# Editing an antibody against a flavodoxin-like protein

The starting design is an antibody Fv whose loops rest on helices and nearby loops of its target, a flavodoxin-like domain-containing protein from Methanomassiliicoccales. Every structure and binding outcome here comes from computation, not experiment.

Starting design: VH: EVQLQQSGAELVKPGASVKLSCTASGFSFTYYYAHWVKQRPEQGLEWIGRIFHGIRDIRYDPKFQGKATITADTSSNSAYLQVSSLTSEDTAVYYCARSPYLAPGMDYWGQGTSVTVSS VL: DIQMTQTTSSLSASLGDRVTISCRASQDIYNFLNWYQQKPDGTVKLLIYYASSLYSGVPSRFSGSGSGTDYSLTISNLEQEDVATYFCQQTLDDVWTFGGGTKLEIK

Target: MKTLVTYLSLTGNTKKIAEAIYETISEEKEIKPLAEVKDLDDYNFVFIGFPVHQSGPPAKAKKFIESKAKGRKIALFVTHASPPGVPFLEPILVKCKVIADGSDLVGFFNCQGVLAQQVADMLLKMDDPKFQEFGKMRHTTVGHPNAEEVENARIFAKEIIKKI

HC and LC mark the antibody's heavy and light chains, and residues without a prefix belong to the target. Numbering is sequential along each chain.

The heavy chain covers Met122, Lys125, Met126 and Phe131 and reaches the loop bearing Gln54. Asp127 is held by hydrogen bonds from HC Tyr32 and a salt bridge with HC Arg98. The light chain lays aromatic rings along the helix carrying Pro91, Val94, Lys95 and Val98, while LC Asp93 pairs with Lys62. This design is the first baseline, and any variant that scores above the baseline replaces it.

## LC Tyr30→Pro

LC Tyr30 lies against Val94 and Val98. What happens when proline takes its place?

Computed binding goes down sharply, and the variant has no reliable pose. Proline probably covers the valines less well than tyrosine, and it may also distort the loop.

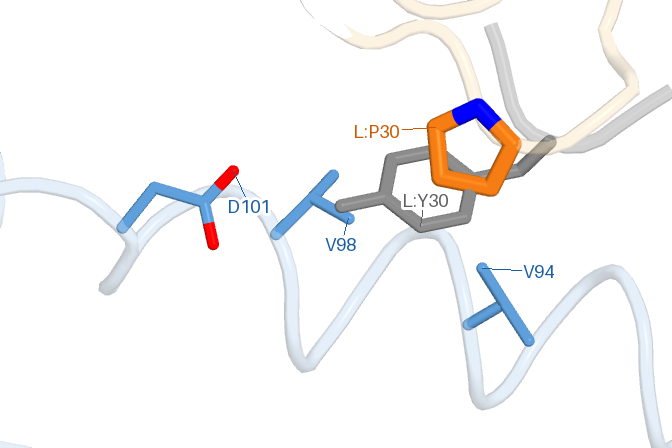
LC Tyr30→Pro, with the old side chain gray, the new one orange, and target residues Val94, Val98 and Asp101 blue. Each close-up shows one of several predicted models, with close polar atoms joined by dashes; some don't hold up in repeat predictions, and the text doesn't count them.

## LC Tyr30→Asp

How does aspartate fare in place of the same tyrosine, facing Val94 and Val98?

It scores far below the baseline. No dependable pose emerges, but a short, charged side chain is a plausible mismatch for nonpolar valines, and nearby Asp101 could repel it.

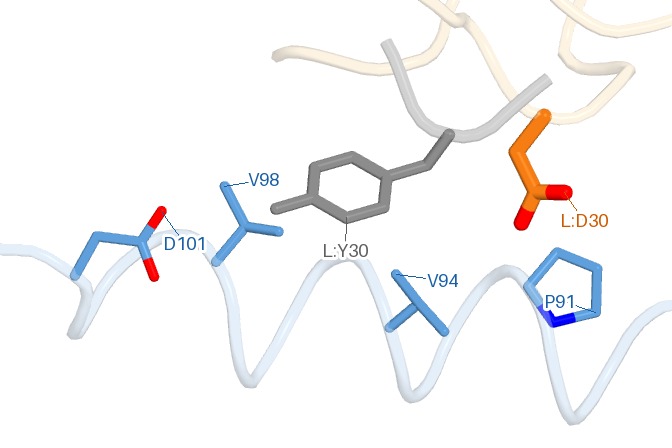
LC Tyr30→Asp beside Pro91, Val94, Val98 and Asp101.

## HC Tyr32→Phe + HC Ile55→Leu

HC Tyr32 touches Met126 and hydrogen-bonds to the side chain and backbone of Asp127, while HC Ile55 meets Gln54 and Met122. What if they become phenylalanine and leucine?

The pair is predicted to impair binding and leaves the pose uncertain. Phenylalanine lacks the hydroxyl that bonds to Asp127, a likely cost, though leucine's different branching could also matter.

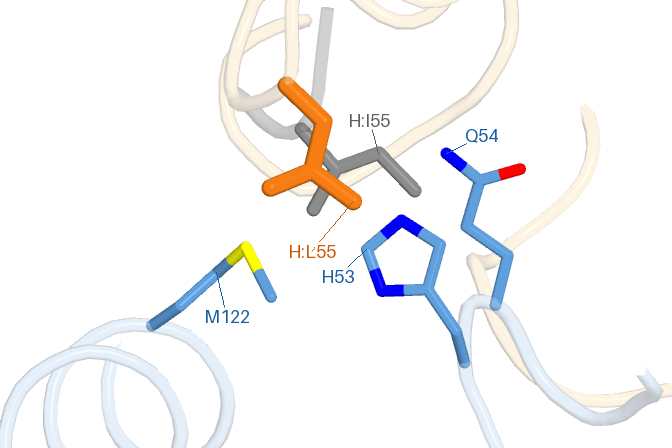
HC Ile55→Leu near His53, Gln54 and Met122, with the variant laid onto the earlier pose.

## LC Leu92→Asp

LC Leu92 rests on Val98. What does an aspartate do here?

Computed binding goes down, and the antibody cannot be placed with confidence. A carboxylate would presumably give up water beside the valine and get little in return.

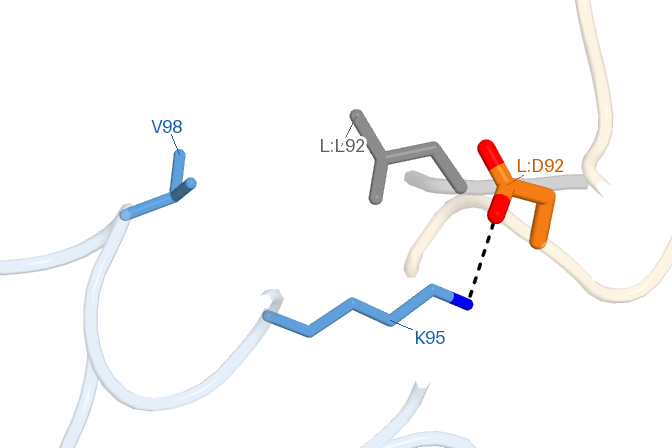
LC Leu92→Asp beside Lys95 and Val98.

## HC Pro100→Gln + LC Tyr30→Asn

HC Pro100 sits against Phe131, and LC Tyr30 against Val94 and Val98. What follows when they become the neutral amides glutamine and asparagine?

The variant scores below the baseline, with no trustworthy pose. Both edits offer polar groups to nonpolar surfaces, which may explain the loss, but their effects cannot be separated.

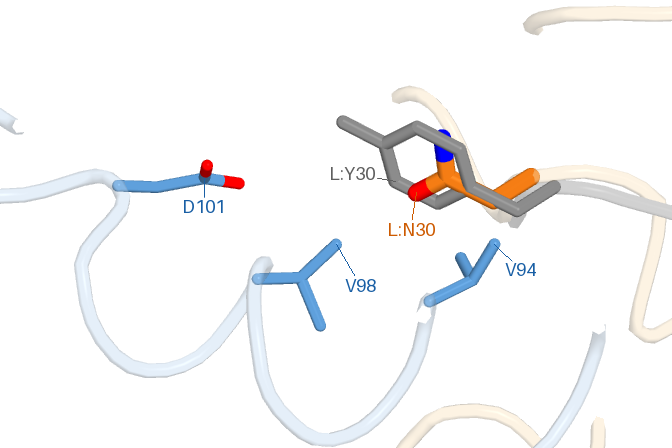
LC Tyr30→Asn near Val94, Val98 and Asp101.

## HC Tyr31→Val

HC Tyr31 contacts Met122 and Lys125 and hydrogen-bonds to the lysine. How does the smaller valine compare?

It is predicted to improve binding and joins the baseline. Valine gives up the hydrogen bond but still touches both residues and adds Met126, while HC Tyr32 stops packing against Asp127. A compact nonpolar side chain seems to fit these methionines better.

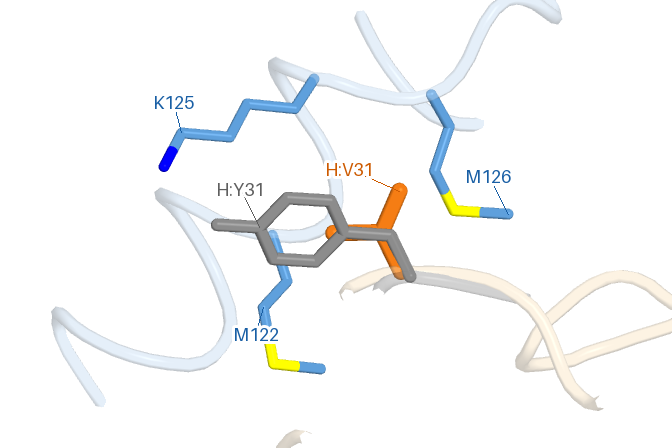
HC Tyr31→Val with Met122, Lys125 and Met126.

## HC Tyr101→Arg

In this baseline, HC Tyr101 lies against Gln54 and Met126 and hydrogen-bonds to the backbone of Gln54. What does arginine change?

Computed binding stays about level, so tyrosine remains. Arginine keeps only the packing on Gln54. Elsewhere, HC Leu102 gains contact with Ile92, and LC Asp93 loses its salt bridge to Lys62. The contacts do not readily explain why these losses cost so little.

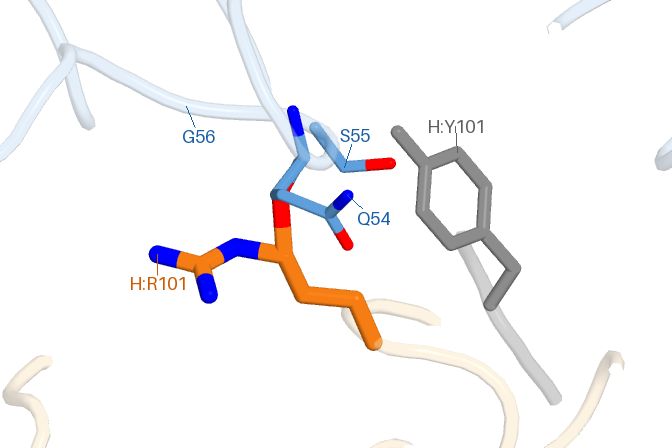
HC Tyr101→Arg near Gln54, Ser55 and Gly56, with the old binder laid onto the new pose.

## HC Tyr101→His + LC Phe32→Glu

Suppose HC Tyr101, on Gln54 and Met126, becomes histidine, while LC Phe32, spanning Pro91, Val94 and Lys95, becomes glutamate. Where does the pair land?

It scores far below the baseline and yields no reliable pose. Glutamate might pair with Lys95, but probably cannot replace a ring spread across the helix. Histidine may share the blame, since neither edit is tested alone.

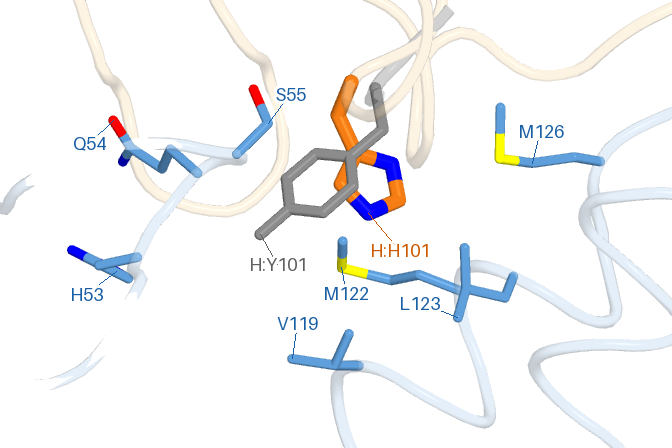
HC Tyr101→His near Gln54, Met122 and Met126, with the variant laid onto the earlier pose.

## HC Ala103→Pro + HC Pro104→Leu

HC Ala103 only grazes Phe131, and HC Pro104 makes no lasting contact with the target. What comes of changing them to proline and leucine?

Computed binding goes up, and both edits are carried forward. HC Pro103 meets Phe88 and Ile92, and HC Leu104 meets Phe88 and Phe131. HC Asp57 gains a hydrogen bond to Gln54, while HC Leu102 leaves Ser55 and LC Leu92 leaves Val98. Fuller coverage of a hydrophobic patch is the likely benefit, and the credit belongs to the pair.

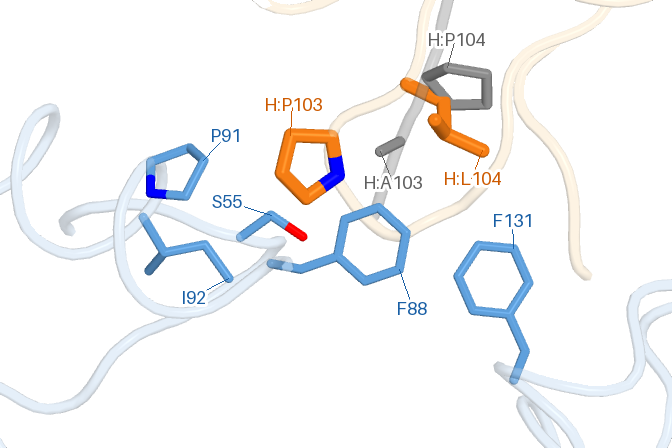
HC Ala103→Pro + HC Pro104→Leu with Phe88, Ile92 and Phe131.

## HC Leu102→Pro

HC Leu102 now nestles against Phe88 and Phe131. How does proline do at this position?

It is predicted to be harmful. Proline touches both rings, and HC Tyr32 regains its packing on Asp127. However, HC Tyr101 loses a backbone hydrogen bond to Ser55, and HC Pro103 comes away from Phe88 and Ile92. With its restricted backbone and missing amide hydrogen, proline probably reshapes the loop at its neighbors' expense.

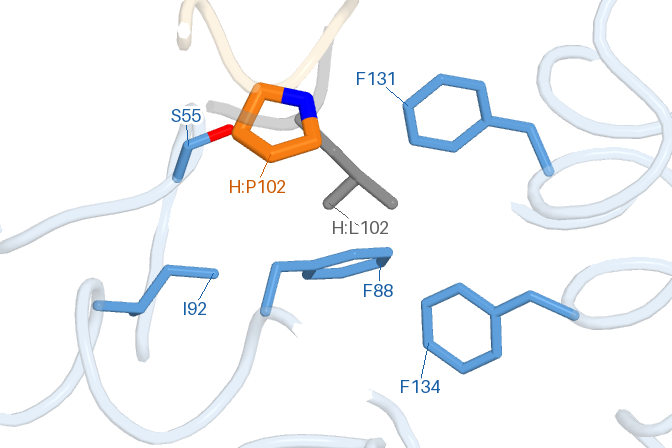
HC Leu102→Pro with Ser55, Phe88, Ile92 and Phe131.

## HC Pro103→Tyr

HC Pro103 touches Phe88 and Ile92. What if a bulky tyrosine stands there?

The edit is predicted to be harmless but brings no gain, so proline stays. Tyrosine keeps Phe88 and trades Ile92 for Pro91, while HC Leu104 loses Phe88. Packing appears to be redistributed more than increased.

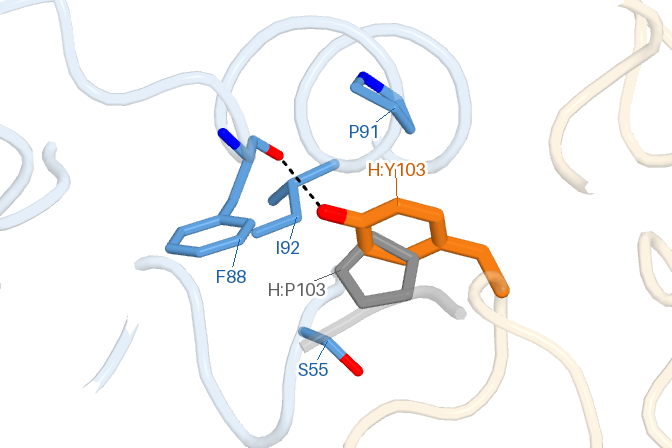
HC Pro103→Tyr beside Phe88, Pro91 and Ile92.

## LC Tyr50→Gln + LC Asp94→Thr

LC Tyr50 leans on Pro91, and LC Asp94 just brushes Lys62. What is the effect of glutamine and threonine in their places?

Computed binding goes down steeply, and the pose becomes uncertain. Aromatic rings pack well against proline, so losing the tyrosine is a reasonable suspect, although removing a negative charge near Lys62 may contribute.

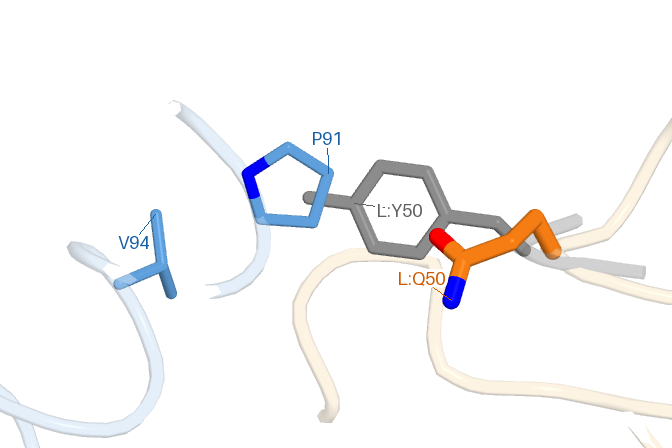
LC Tyr50→Gln near Pro91 and Val94.

## HC Tyr101→Trp

HC Tyr101 now contacts Gln54, Val119 and Met126, with a hydrogen bond to the Gln54 backbone and a backbone hydrogen bond to Ser55. How does the larger tryptophan fare?

It scores above the baseline and is kept. Tryptophan gives up Met126 and the bond to Gln54, retains the other contacts, and adds Met122 and Leu123. LC Asp94 also forms a salt bridge with Lys62. The broader ring probably covers the nonpolar face of the Met122 helix more fully.

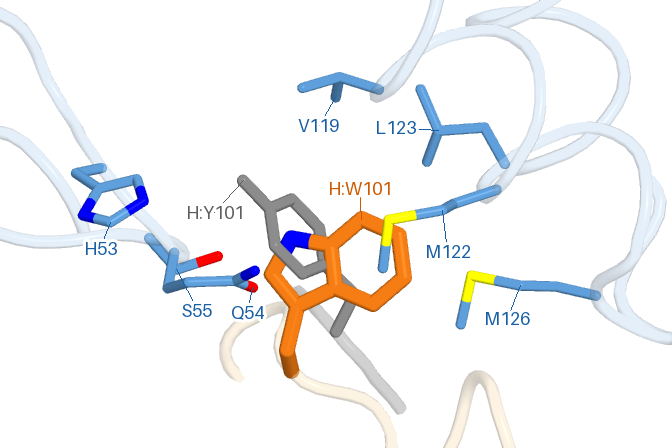
HC Tyr101→Trp with Gln54, Ser55, Val119, Met122 and Leu123.

## HC Tyr32→Trp

HC Tyr32 still touches Met126 and hydrogen-bonds to Asp127. What does tryptophan do here?

It is predicted to impair binding. The new ring keeps Met126 but loses the bonds to Asp127. Together with the earlier pair containing phenylalanine, this suggests that the tyrosine hydroxyl matters.

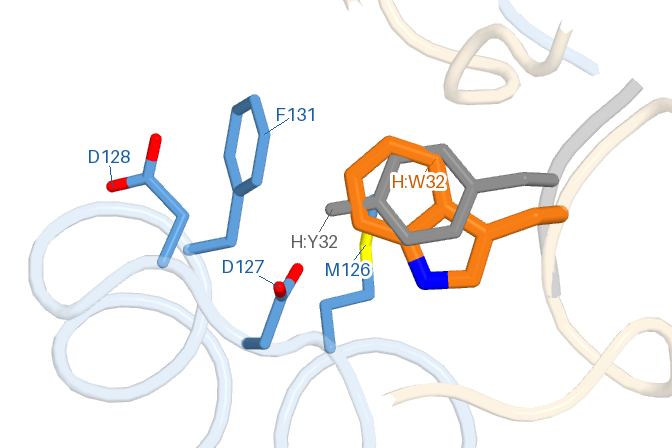
HC Tyr32→Trp near Met126, Asp127, Asp128 and Phe131.

## LC Tyr50→Lys

LC Tyr50 covers Pro91, next to Glu90. What happens with a lysine there?

The variant scores far below the baseline. Lysine hardly reaches Pro91, HC Pro103 loses Phe88 and Ile92, and the salt bridge between LC Asp94 and Lys62 breaks. The tyrosine ring may help seat both chains, which would also fit the result with glutamine.

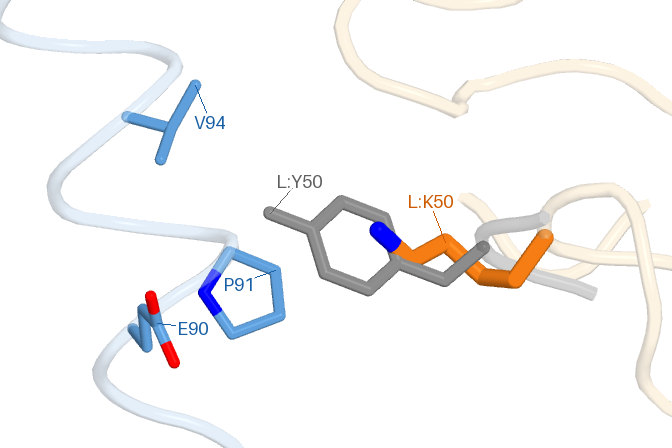
LC Tyr50→Lys beside Glu90, Pro91 and Val94.

## HC Pro103→Leu

In the current baseline, HC Pro103 contacts Phe88, Pro91 and Ile92. How does leucine compare?

Computed binding is essentially unchanged, and proline is retained. Leucine touches only Phe88, HC Trp101 loses its backbone bond to Ser55, and HC Leu102 loses Phe131. The contacts do not account for the even result, but as with tyrosine, the position seems tolerant.

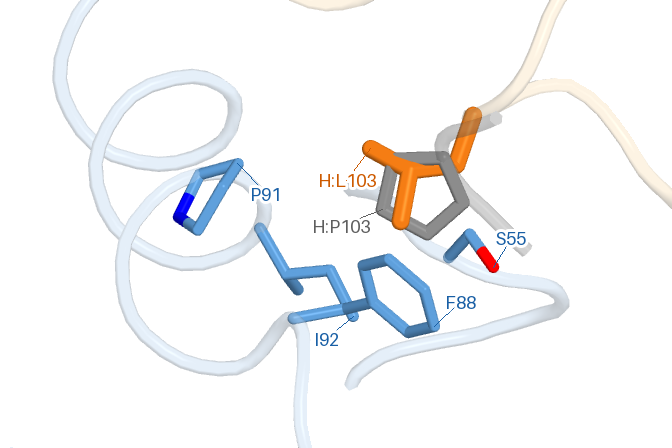
HC Pro103→Leu with Ser55, Phe88, Pro91 and Ile92.

## The resulting design

The best design carries HC Tyr31→Val + HC Tyr101→Trp + HC Ala103→Pro + HC Pro104→Leu. Its computed binding is far above that of the start, and its interface is predicted with moderate confidence.

Final design: VH: EVQLQQSGAELVKPGASVKLSCTASGFSFTVYYAHWVKQRPEQGLEWIGRIFHGIRDIRYDPKFQGKATITADTSSNSAYLQVSSLTSEDTAVYYCARSPWLPLGMDYWGQGTSVTVSS VL: DIQMTQTTSSLSASLGDRVTISCRASQDIYNFLNWYQQKPDGTVKLLIYYASSLYSGVPSRFSGSGSGTDYSLTISNLEQEDVATYFCQQTLDDVWTFGGGTKLEIK

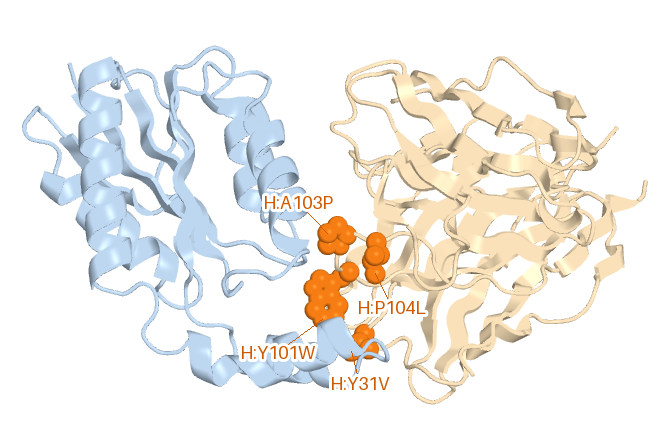
The whole final complex, with the target pale blue, the binder pale orange, and side chains that differ from the start as orange spheres.

## What this target wants from a binder

The predictions favor hydrophobic coverage by the heavy chain: compact valine at HC 31 against Met122 and Met126, and broad tryptophan at HC 101 against Val119, Met122 and Leu123. Leucine, proline and leucine at HC 102 to 104 together cover Phe88, Ile92 and Phe131. HC 103 also accepts tyrosine or leucine, whereas proline at HC 102 is best avoided.

At Asp127 they favor polar partners, with tyrosine at HC 32 supplying hydrogen bonds that a larger ring does not replace. The salt bridge from HC Arg98 is still present, though no trial tests it.

On the light chain, they favor aromatic rings along the helix from Pro91 to Val98: tyrosine at LC 30 and LC 50 and, on the weaker evidence of a paired edit, phenylalanine at LC 32. They argue against proline at LC 30 and against charged or small polar replacements facing this helix, even where an opposite charge lies nearby on the target.